Mutations in a nanobody against a ferritin/DPS domain protein

The target is a Ferritin/DPS domain-containing protein from Piscirickettsiaceae, possibly one domain of a longer chain. Proteins of this family are built around helical bundles, and many of them handle iron.

Target sequence: MSVINQLKTIQADAHAYYLQLHQIHWLVQGTRFKAMHEMTEGYYERMSELYDDAAERLLQKGALPLLNLDELKAASTLPALTETRFDEKAVLAYVESMLAHWIKAFKALAEAAEAEDDRVTTAIADEQMEVLEKDDWMLKATKGEAVYK

The binder is a nanobody of 124 residues, numbered sequentially along the chain shown and not by an antibody scheme.

Starting nanobody: QVQLVESGGGLVQPGGSLRLSCAASGFTLSDYGAGWFRQDPGKEREFVAALGGTDGSTAYADSVKGRFTISRDNAKNTLYLQMNNPKPEDTAVYYCARTFQGEVTRSLNLYPYWGQGTQVTVSS

Folding the sequences together gives this model.
């Protein structure tokens, strides 16, 4: 898949995650509410930035980004999030799934960008993977999972 | 509302067969990874099989590989576990579960939604 097409998918999925993280942010319940509320806020702010960054990189490469809700929905790979209540376990599982999704997406973007000799997009993807690997470690530590062998 | 309801459990003879069903409602099953887990009393849940929603890939625990088959009927929004040649050690409560993502996973922690379970007893 081309760099252009992958950037469009990234733009659409960032938009979809932004909306879904708000849904979770509003509807999480339990003794860890404040922590989960703040965690999802931090992540939807990052999704807002990624949504814009992907669109602007498309423009820098001479391509039109996705411009409306119909195009964004059609390009997104995310299933609908239909739940109206979330506990801490569900929030942590969702975030872990999102981090895995992005690590895979940016690894694929880096590979395509290298093949196209697109050094700027490669650098963008590598920067995202660095942040995501740190997030993954922090999340595992939050869950009490082993973070070393 | 996300709901998973298992059925089809019961008593089965060694070497026979049994098919478990998991009726899903409130979501489209083929969009997500889904799986079967089992649990003996007093033990942690153990991975049995998983099916990917997006790519249709499968994973099986070594103990059931070649004997159990996971499948899905999209028209019925139902996940299945075909249990061929069951052994006494397959006796357990069987649970179906769903992830937030479309890929297979063996990791219990990635399954936020579970059914109530159905008992399978393989006579010794």
């Amino acid at each position: 898949m081309s760099v252009i097409n992958q950037l469009k998918t990234i733009q659409a999925d960032a938009h979809a995650y932004y909306l879904q993280l708000h849904q979770i942010h509003w509807l999480v319940q339990g003794t860890r509410f404040k922590a989960m509320h703040e965690m999802t806020e931090g992540y939807y702010e990052r999704m807002s930035e990624l949504y814009d960054d992907a669109a602007e990189r498309l423009l820098q490469k001479g391509a039109l980004p996705l411009l409306n809700l119909d195009e964004l929905k059609a390009a997104s790979t995310l299933p609908a999030l239909t739940e109206t209540r979330f506990d801490e376990k569900a929030v942590l599982a969702y975030v872990e799934s999102m981090l895995a999704h992005w690590i895979k997406a940016f690894k694929a973007l880096a590979e395509a960008a290298e093949a196209e000799d697109d050094r700027v997009t490669t650098a963008i993807a590598d920067e995202q993977m660095e942040v995501l690997e740190k997030d993954d470690w922090m999340l595992k530590a939050t869950k009490g999972e082993a973070v070393y062998k | 509302q996300v709901q998973l309801v298992e059925s089809g459990g019961g008593l089965v003879q060694p070497g026979g067969s049994l098919r478990l069903s998991c009726a899903a409602s409130g979501f489209t099953l083929s969009d997500y990874g889904a799986g079967w887990f089992r649990q003996d009393p007093g033990k942690e849940r153990e991975f049995v099989a998983a099916l990917g929603g997006t790519d249709g890939s499968t994973a099986y625990a070594d103990s059931v590989k070649g004997r159990f088959t996971i499948s899905r009927d999209n028209a019925k929004n139902t996940l299945y576990l075909q249990m061929n040649n069951p052994k006494p050690e397959d006796t357990a409560v069987y649970y179906c579960a769903r992830t937030f993502q479309g890929e297979v996973t063996r990791s219990l922690n990635l399954y936020p939604y579970w059914g109530q379970g159905t008992q399978v007893t393989v006579s010794s």

The structures and the outcomes alike are computed, not measured: each verdict on binding is a prediction that rests on scoring a modelled interface.

In the starting model, the nanobody sits across a target loop, Thr77 to Phe86, and the helical surface beside it, which includes Lys89 to Lys104 and Lys143. CDR3 does most of the work. Its Phe100 lies in a greasy pocket formed by the target's Leu81, Ala90, Ala93 and Tyr94, with Pro112 close by against Ala90 and Ala93. Arg98 forms a salt bridge with the target's Glu83, Glu103 forms one with Lys104, and Leu110 rests on Glu96. CDR1 covers the loop: Tyr32 lies on Pro79 and hydrogen-bonds to the backbone of Ala80, while the backbone of Gly26 hydrogen-bonds to Thr82. Each variant below carries one mutation and is compared with the baseline, meaning the best design up to that point.

1. Asp31 to Glu in the binder, when compared with the baseline, produces equivalent predicted binding. Asp31 is in CDR1, at the rim of the interface, where it only grazes the target's Pro79. Glu31 is just as peripheral, brushing Pro79 and Ala80. The negative charge is kept and the side chain is merely a little longer, which probably explains why so little changes. The starting design remains the baseline.

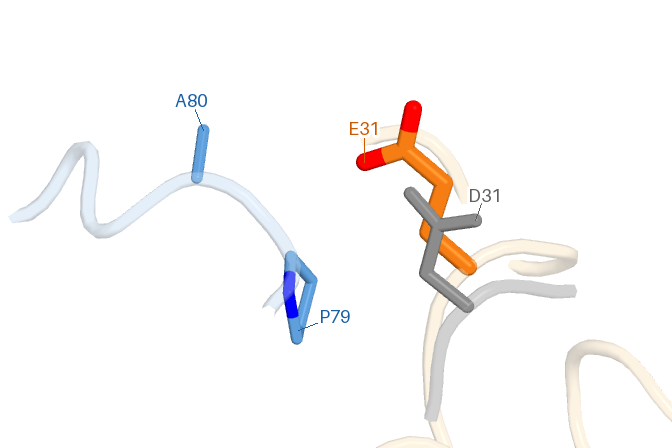
Close-up of Asp31 to Glu, with the old side chain in gray, the new one in orange and the target's Pro79 and Ala80 in blue. In every panel, a dashed line is a polar contact in that particular model; the description keeps to bonds found in a majority of the models.

2. The Gln101 to His variant shows poorer predicted binding. Gln101 is in CDR3, next to Phe100, and in the baseline it lies against Ser97 on the target helix. The model does not place His101 with any confidence, so its new contacts cannot be read. One can infer only that the ring is a less comfortable fit than the slim, flexible amide beside Ser97. Gln101 stays in the baseline.

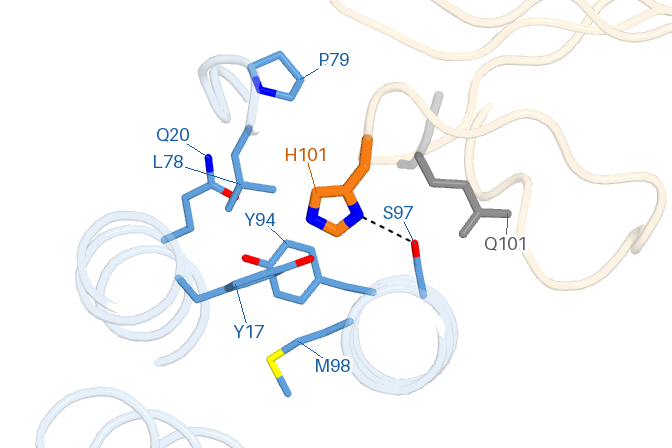
Close-up of Gln101 to His, with the target's Tyr17, Gln20, Leu78, Pro79, Tyr94, Ser97 and Met98 drawn.

3. Our model suggests that Gly102 to Arg enhances recognition of the target, and by a large margin. Gly102 is in CDR3, facing the target loop, and with no side chain it holds no lasting contact there. Arg102 reaches that loop: its side chain hydrogen-bonds to the backbone of Thr77 and Leu78 and lies along Pro79. Gln101 also gains a hydrogen bond to Ser97, while Glu103 gives up its salt bridge with Lys104. The likely reason for the gain is that a long, polar side chain now engages a stretch of loop that glycine left unused. Arg102 enters the baseline.

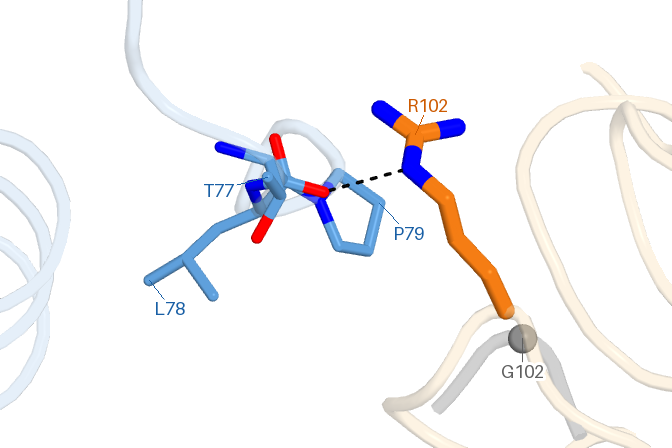
Close-up of Gly102 to Arg, with the target's Thr77, Leu78 and Pro79 drawn.

4. Following Tyr111 to Met, the target is predicted to be bound worse than by the baseline. Tyr111 is near the end of CDR3 and does no more than skim the target's Lys89. Met111 skims it too, so the direct contact hardly changes. The visible difference is next door but one, where Asn109 no longer rests against Lys143. The contacts at position 111 itself do not explain the loss; the missing aromatic ring may matter to the loop more than to the target. Tyr111 is retained.

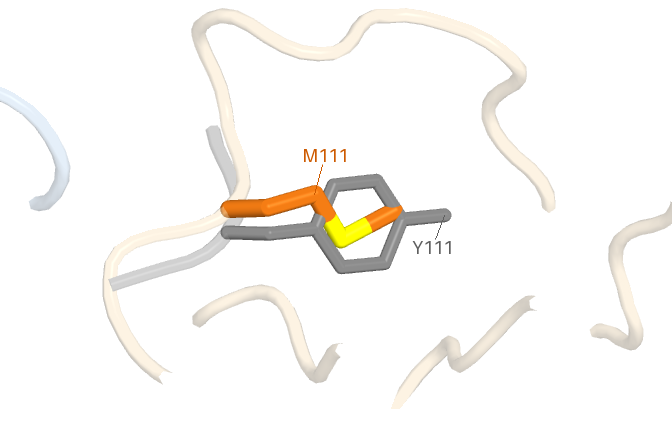
Close-up of Tyr111 to Met, where no target residue is close enough to be drawn.

5. With Arg102 to Tyr installed, the binder is predicted to prove inferior to the baseline. This puts a different side chain at the position that was once glycine. Arg102 holds the backbone of Thr77 and Leu78 and covers Pro79, whereas Tyr102 keeps no lasting contact with the target. Tyrosine is large and can hydrogen-bond, but it lacks arginine's charge and its long, flexible reach, which is probably what this loop rewards. Arg102 stays.

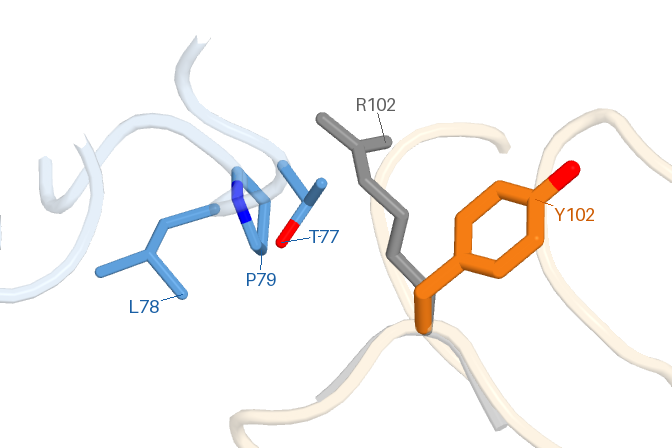
Close-up of Arg102 to Tyr, with the target's Thr77, Leu78 and Pro79 drawn.

6. Leu110 to Arg is likely, relative to the baseline, detrimental to binding the target. Leu110 is in CDR3 and lies over the target's Glu96 and Ser97. Arg110 still covers Glu96 and adds a salt bridge with it, but the contact with Ser97 goes. On charge alone this swap looks attractive, yet the prediction goes the other way. The inference is that a compact, greasy side chain is worth more here than one additional charge pair. Leu110 is kept.

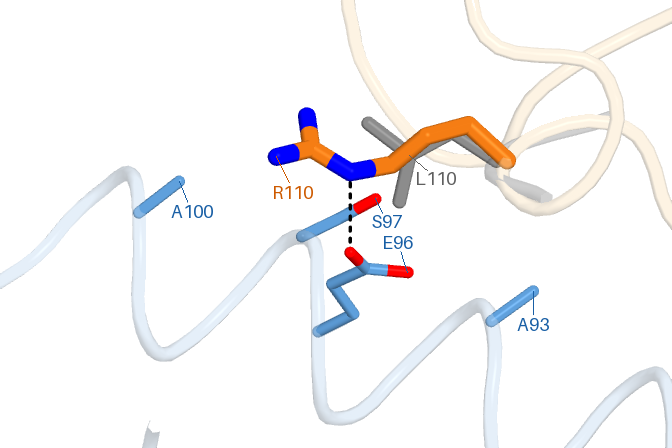
Close-up of Leu110 to Arg, with the target's Ala93, Glu96, Ser97 and Ala100 drawn.

7. Tyr111 to Thr in the binder, when compared with the baseline, produces looser predicted binding. The slight touch between Tyr111 and Lys89 disappears, since Thr111 is too short to keep it. More is lost elsewhere in CDR3: Phe100 no longer meets the target's Phe86, and Arg102 drops its hydrogen bond to the backbone of Leu78. Like methionine at this position, threonine removes the aromatic ring, and the likely cost is again indirect, through the way the loop is held. Tyr111 remains.

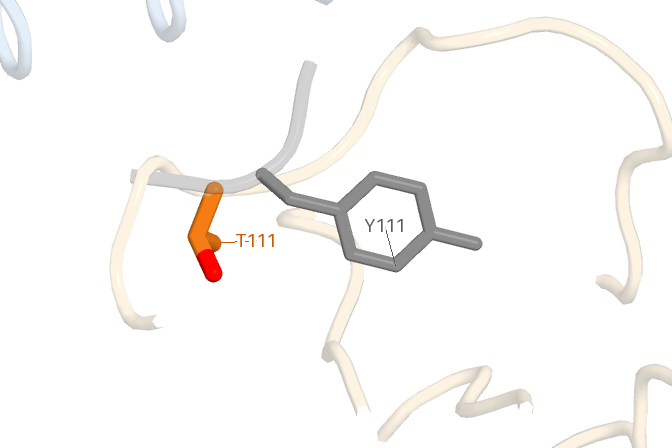
Close-up of Tyr111 to Thr, where no target residue is close enough to be drawn.

8. The Arg98 to His variant shows poorer predicted binding. Arg98 is at the start of CDR3, where it forms a salt bridge with the target's Glu83. His98 still reaches Glu83, but through a hydrogen bond only. Around it, Phe27 now touches Glu83, the backbone of Thr28 hydrogen-bonds to Thr82, and Asp31 settles on Pro79. Against those gains, Tyr32, Gln101 and Arg102 each lose a hydrogen bond, to the backbone of Ala80, to Ser97 and to the backbone of Leu78. The simplest inference is that histidine, mostly uncharged at neutral pH, is a weaker partner for a glutamate. Arg98 is retained.

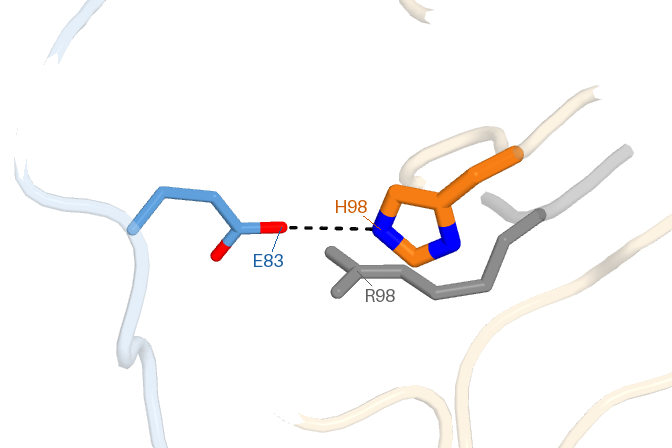
Close-up of Arg98 to His, with the target's Glu83 drawn.

9. Our model suggests that Pro112 to Gln hinders recognition of the target, and severely. Pro112 is late in CDR3 and sits on Ala90 and Ala93, part of the same greasy patch that receives Phe100. Gln112 is not placed reliably, so its contacts stay unknown. A polar amide is probably poorly suited to a surface made of two alanines. Pro112 stays in the baseline.

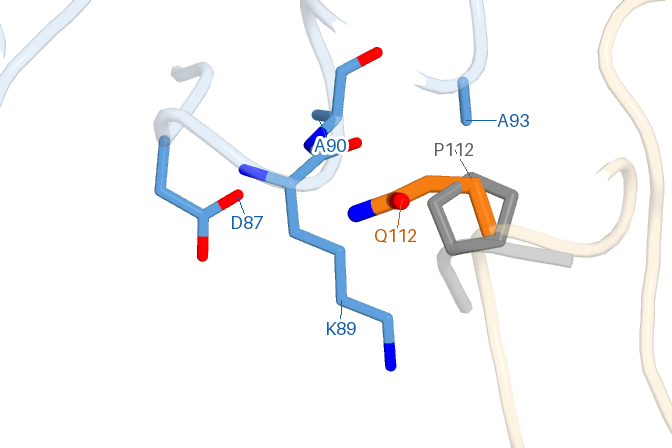
Close-up of Pro112 to Gln, with the target's Asp87, Lys89, Ala90 and Ala93 drawn.

10. Following Asn109 to Ser, the target is predicted to be bound better than by the baseline. Asn109 is in CDR3 among charged target residues, lying against Lys143 and hydrogen-bonding to Glu145. Ser109 trades these partners for hydrogen bonds to Glu96 and Lys143. The likely advantage is its small size, which lets a polar group sit close to the helix surface. Ser109 joins Arg102 in the baseline.

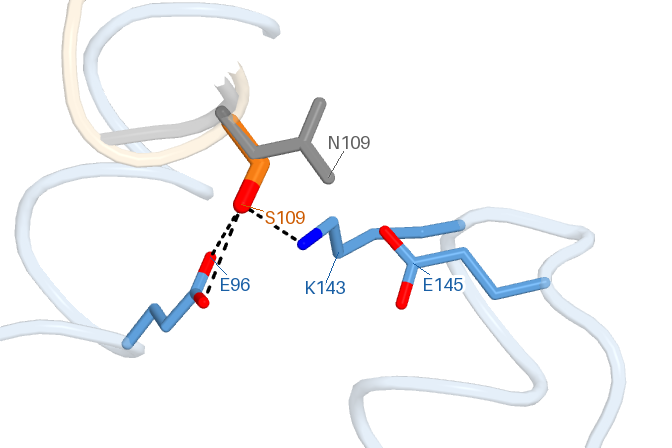
Close-up of Asn109 to Ser, with the target's Glu96, Lys143 and Glu145 drawn.

11. With Tyr113 to Gly installed, the binder is predicted to prove equivalent to the baseline. Tyr113, at the end of CDR3, rests against Glu83, and Gly113 has no side chain with which to do so. Other contacts shift: Asp31 moves onto Pro79, Phe100 onto Glu83 and Arg102 onto Thr77, while Phe100 leaves Phe86, Gln101 loses its hydrogen bond to Ser97 and Arg102 loses the one to the backbone of Leu78. Gains and losses seem to offset each other. The baseline keeps Tyr113.

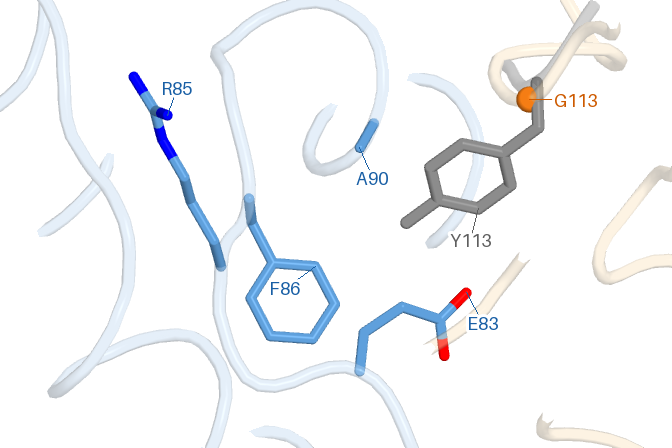
Close-up of Tyr113 to Gly, with the target's Glu83, Arg85, Phe86 and Ala90 drawn.

12. Arg102 to Tyr, now alongside Ser109, is likely, relative to the baseline, detrimental to binding the target. This time Tyr102 does find the loop, lying against Leu78 and Pro79, but the hydrogen bonds from Arg102 to the backbone of Thr77 and Leu78 are gone. Surface contact alone apparently does not make up for that polar grip. The same mutation has now failed to help in two backgrounds, and Arg102 stays.

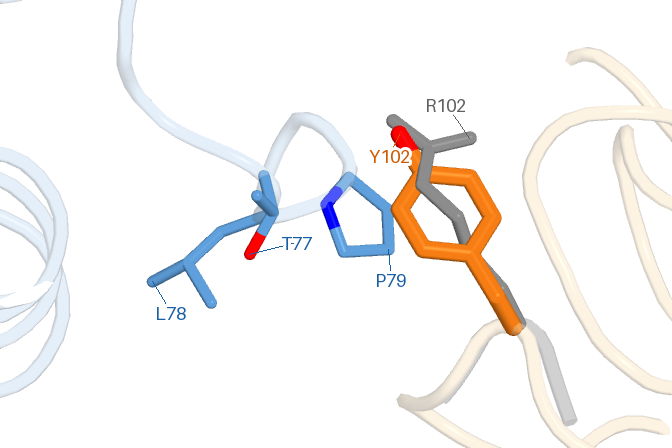
Close-up of Arg102 to Tyr in the Ser109 background, with the target's Thr77, Leu78 and Pro79 drawn.

13. Tyr32 to Leu in the binder, when compared with the baseline, produces looser predicted binding. Tyr32, in CDR1, lies on Pro79 and hydrogen-bonds to the backbone of Ala80. Leu32 keeps the contact with Pro79 but cannot make the hydrogen bond. Asp31 gains Pro79 and Glu103 regains its salt bridge with Lys104, while Arg102 loses its bond to the backbone of Leu78. The mutation removes both a hydroxyl and an aromatic ring; the ring is the likelier loss, as aromatic faces commonly pair well with proline. Tyr32 is kept.

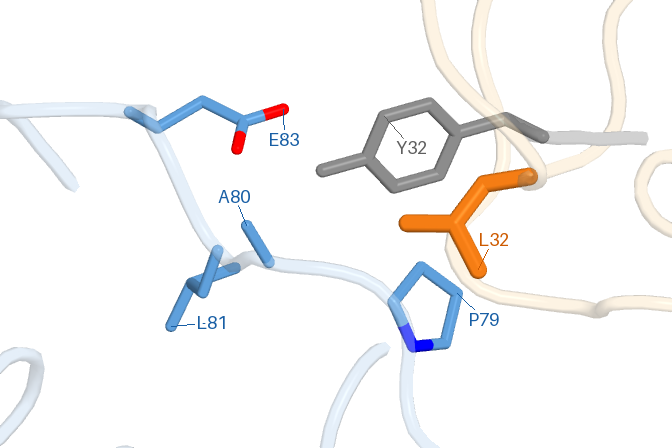
Close-up of Tyr32 to Leu, with the target's Pro79, Ala80, Leu81 and Glu83 drawn.

14. The Tyr32 to Phe variant shows better predicted binding. Phe32 also gives up the hydrogen bond to the backbone of Ala80, yet it keeps the ring on Pro79 and extends the contact to Leu81. Asp31 again reaches Pro79, and Arg102 again loses its bond to the backbone of Leu78. The inference is that an aromatic, wholly greasy side chain suits Pro79 and Leu81 better than one with a hydroxyl. Phe32 enters the baseline with Arg102 and Ser109.

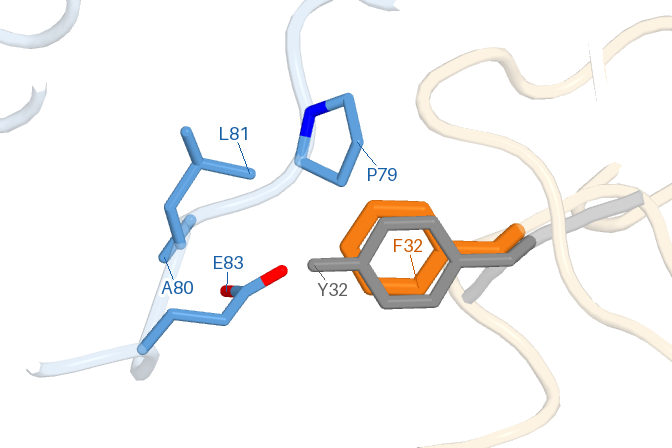
Close-up of Tyr32 to Phe, with the target's Pro79, Ala80, Leu81 and Glu83 drawn.

15. Our model suggests that Ser109 to Thr hinders recognition of the target. In the current baseline Ser109 hydrogen-bonds to Glu96. Thr109 keeps that bond, adds one to Lys143 and lies against the same lysine. On contacts alone it should do at least as well, so they do not explain the result; the extra methyl group may simply crowd a tight spot. Ser109 stays.

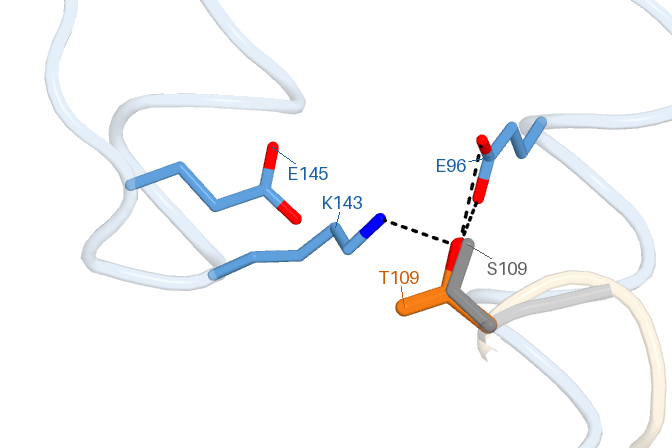
Close-up of Ser109 to Thr, with the target's Glu96, Lys143 and Glu145 drawn.

The best design overall is therefore the one with Phe32, Arg102 and Ser109, predicted to bind far better than the starting nanobody.

Final nanobody: QVQLVESGGGLVQPGGSLRLSCAASGFTLSDFGAGWFRQDPGKEREFVAALGGTDGSTAYADSVKGRFTISRDNAKNTLYLQMNNPKPEDTAVYYCARTFQREVTRSLSLYPYWGQGTQVTVSS

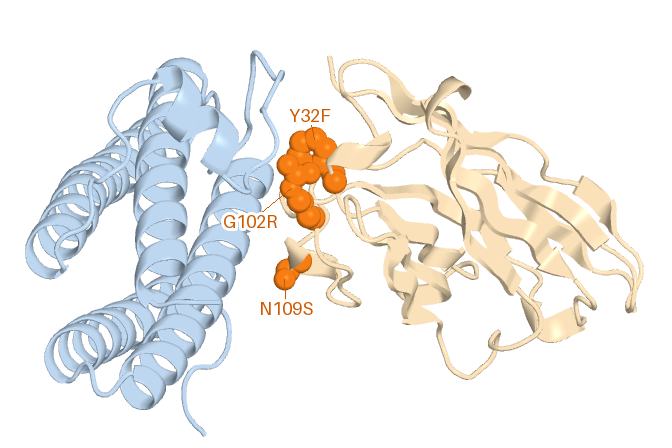
The whole final complex, with the target in pale blue, the binder in pale orange and the side chains that differ from the start as orange spheres.

What does this target want from a binder? The predictions favor a CDR3 that fills the greasy patch around Ala90 and Ala93 and also grips the neighboring loop. Phe100 and Pro112 cover the patch; Phe100 was never varied, but a polar glutamine in place of Pro112 is strongly disfavored. Position 102 calls for a long, charged arginine that can hydrogen-bond to the loop backbone at Thr77, and neither glycine nor tyrosine matches it. Position 98 favors a full positive charge facing Glu83, with histidine a poorer substitute.

In CDR1, position 32 favors an aromatic side chain over Pro79 and Leu81: phenylalanine first, then tyrosine, with leucine behind. Position 109 favors a small polar serine over asparagine or threonine. Position 110 favors greasy leucine, even though arginine can pair with Glu96. Gln101 is preferred to histidine, and Tyr111 to methionine or threonine, for reasons the contacts leave unclear. Positions 31 and 113 look more tolerant, at least of the single mutation tried at each. The broader caution is to avoid trading a good fit for an extra charge pair or a longer list of contacts, because neither reliably brings better predicted binding here.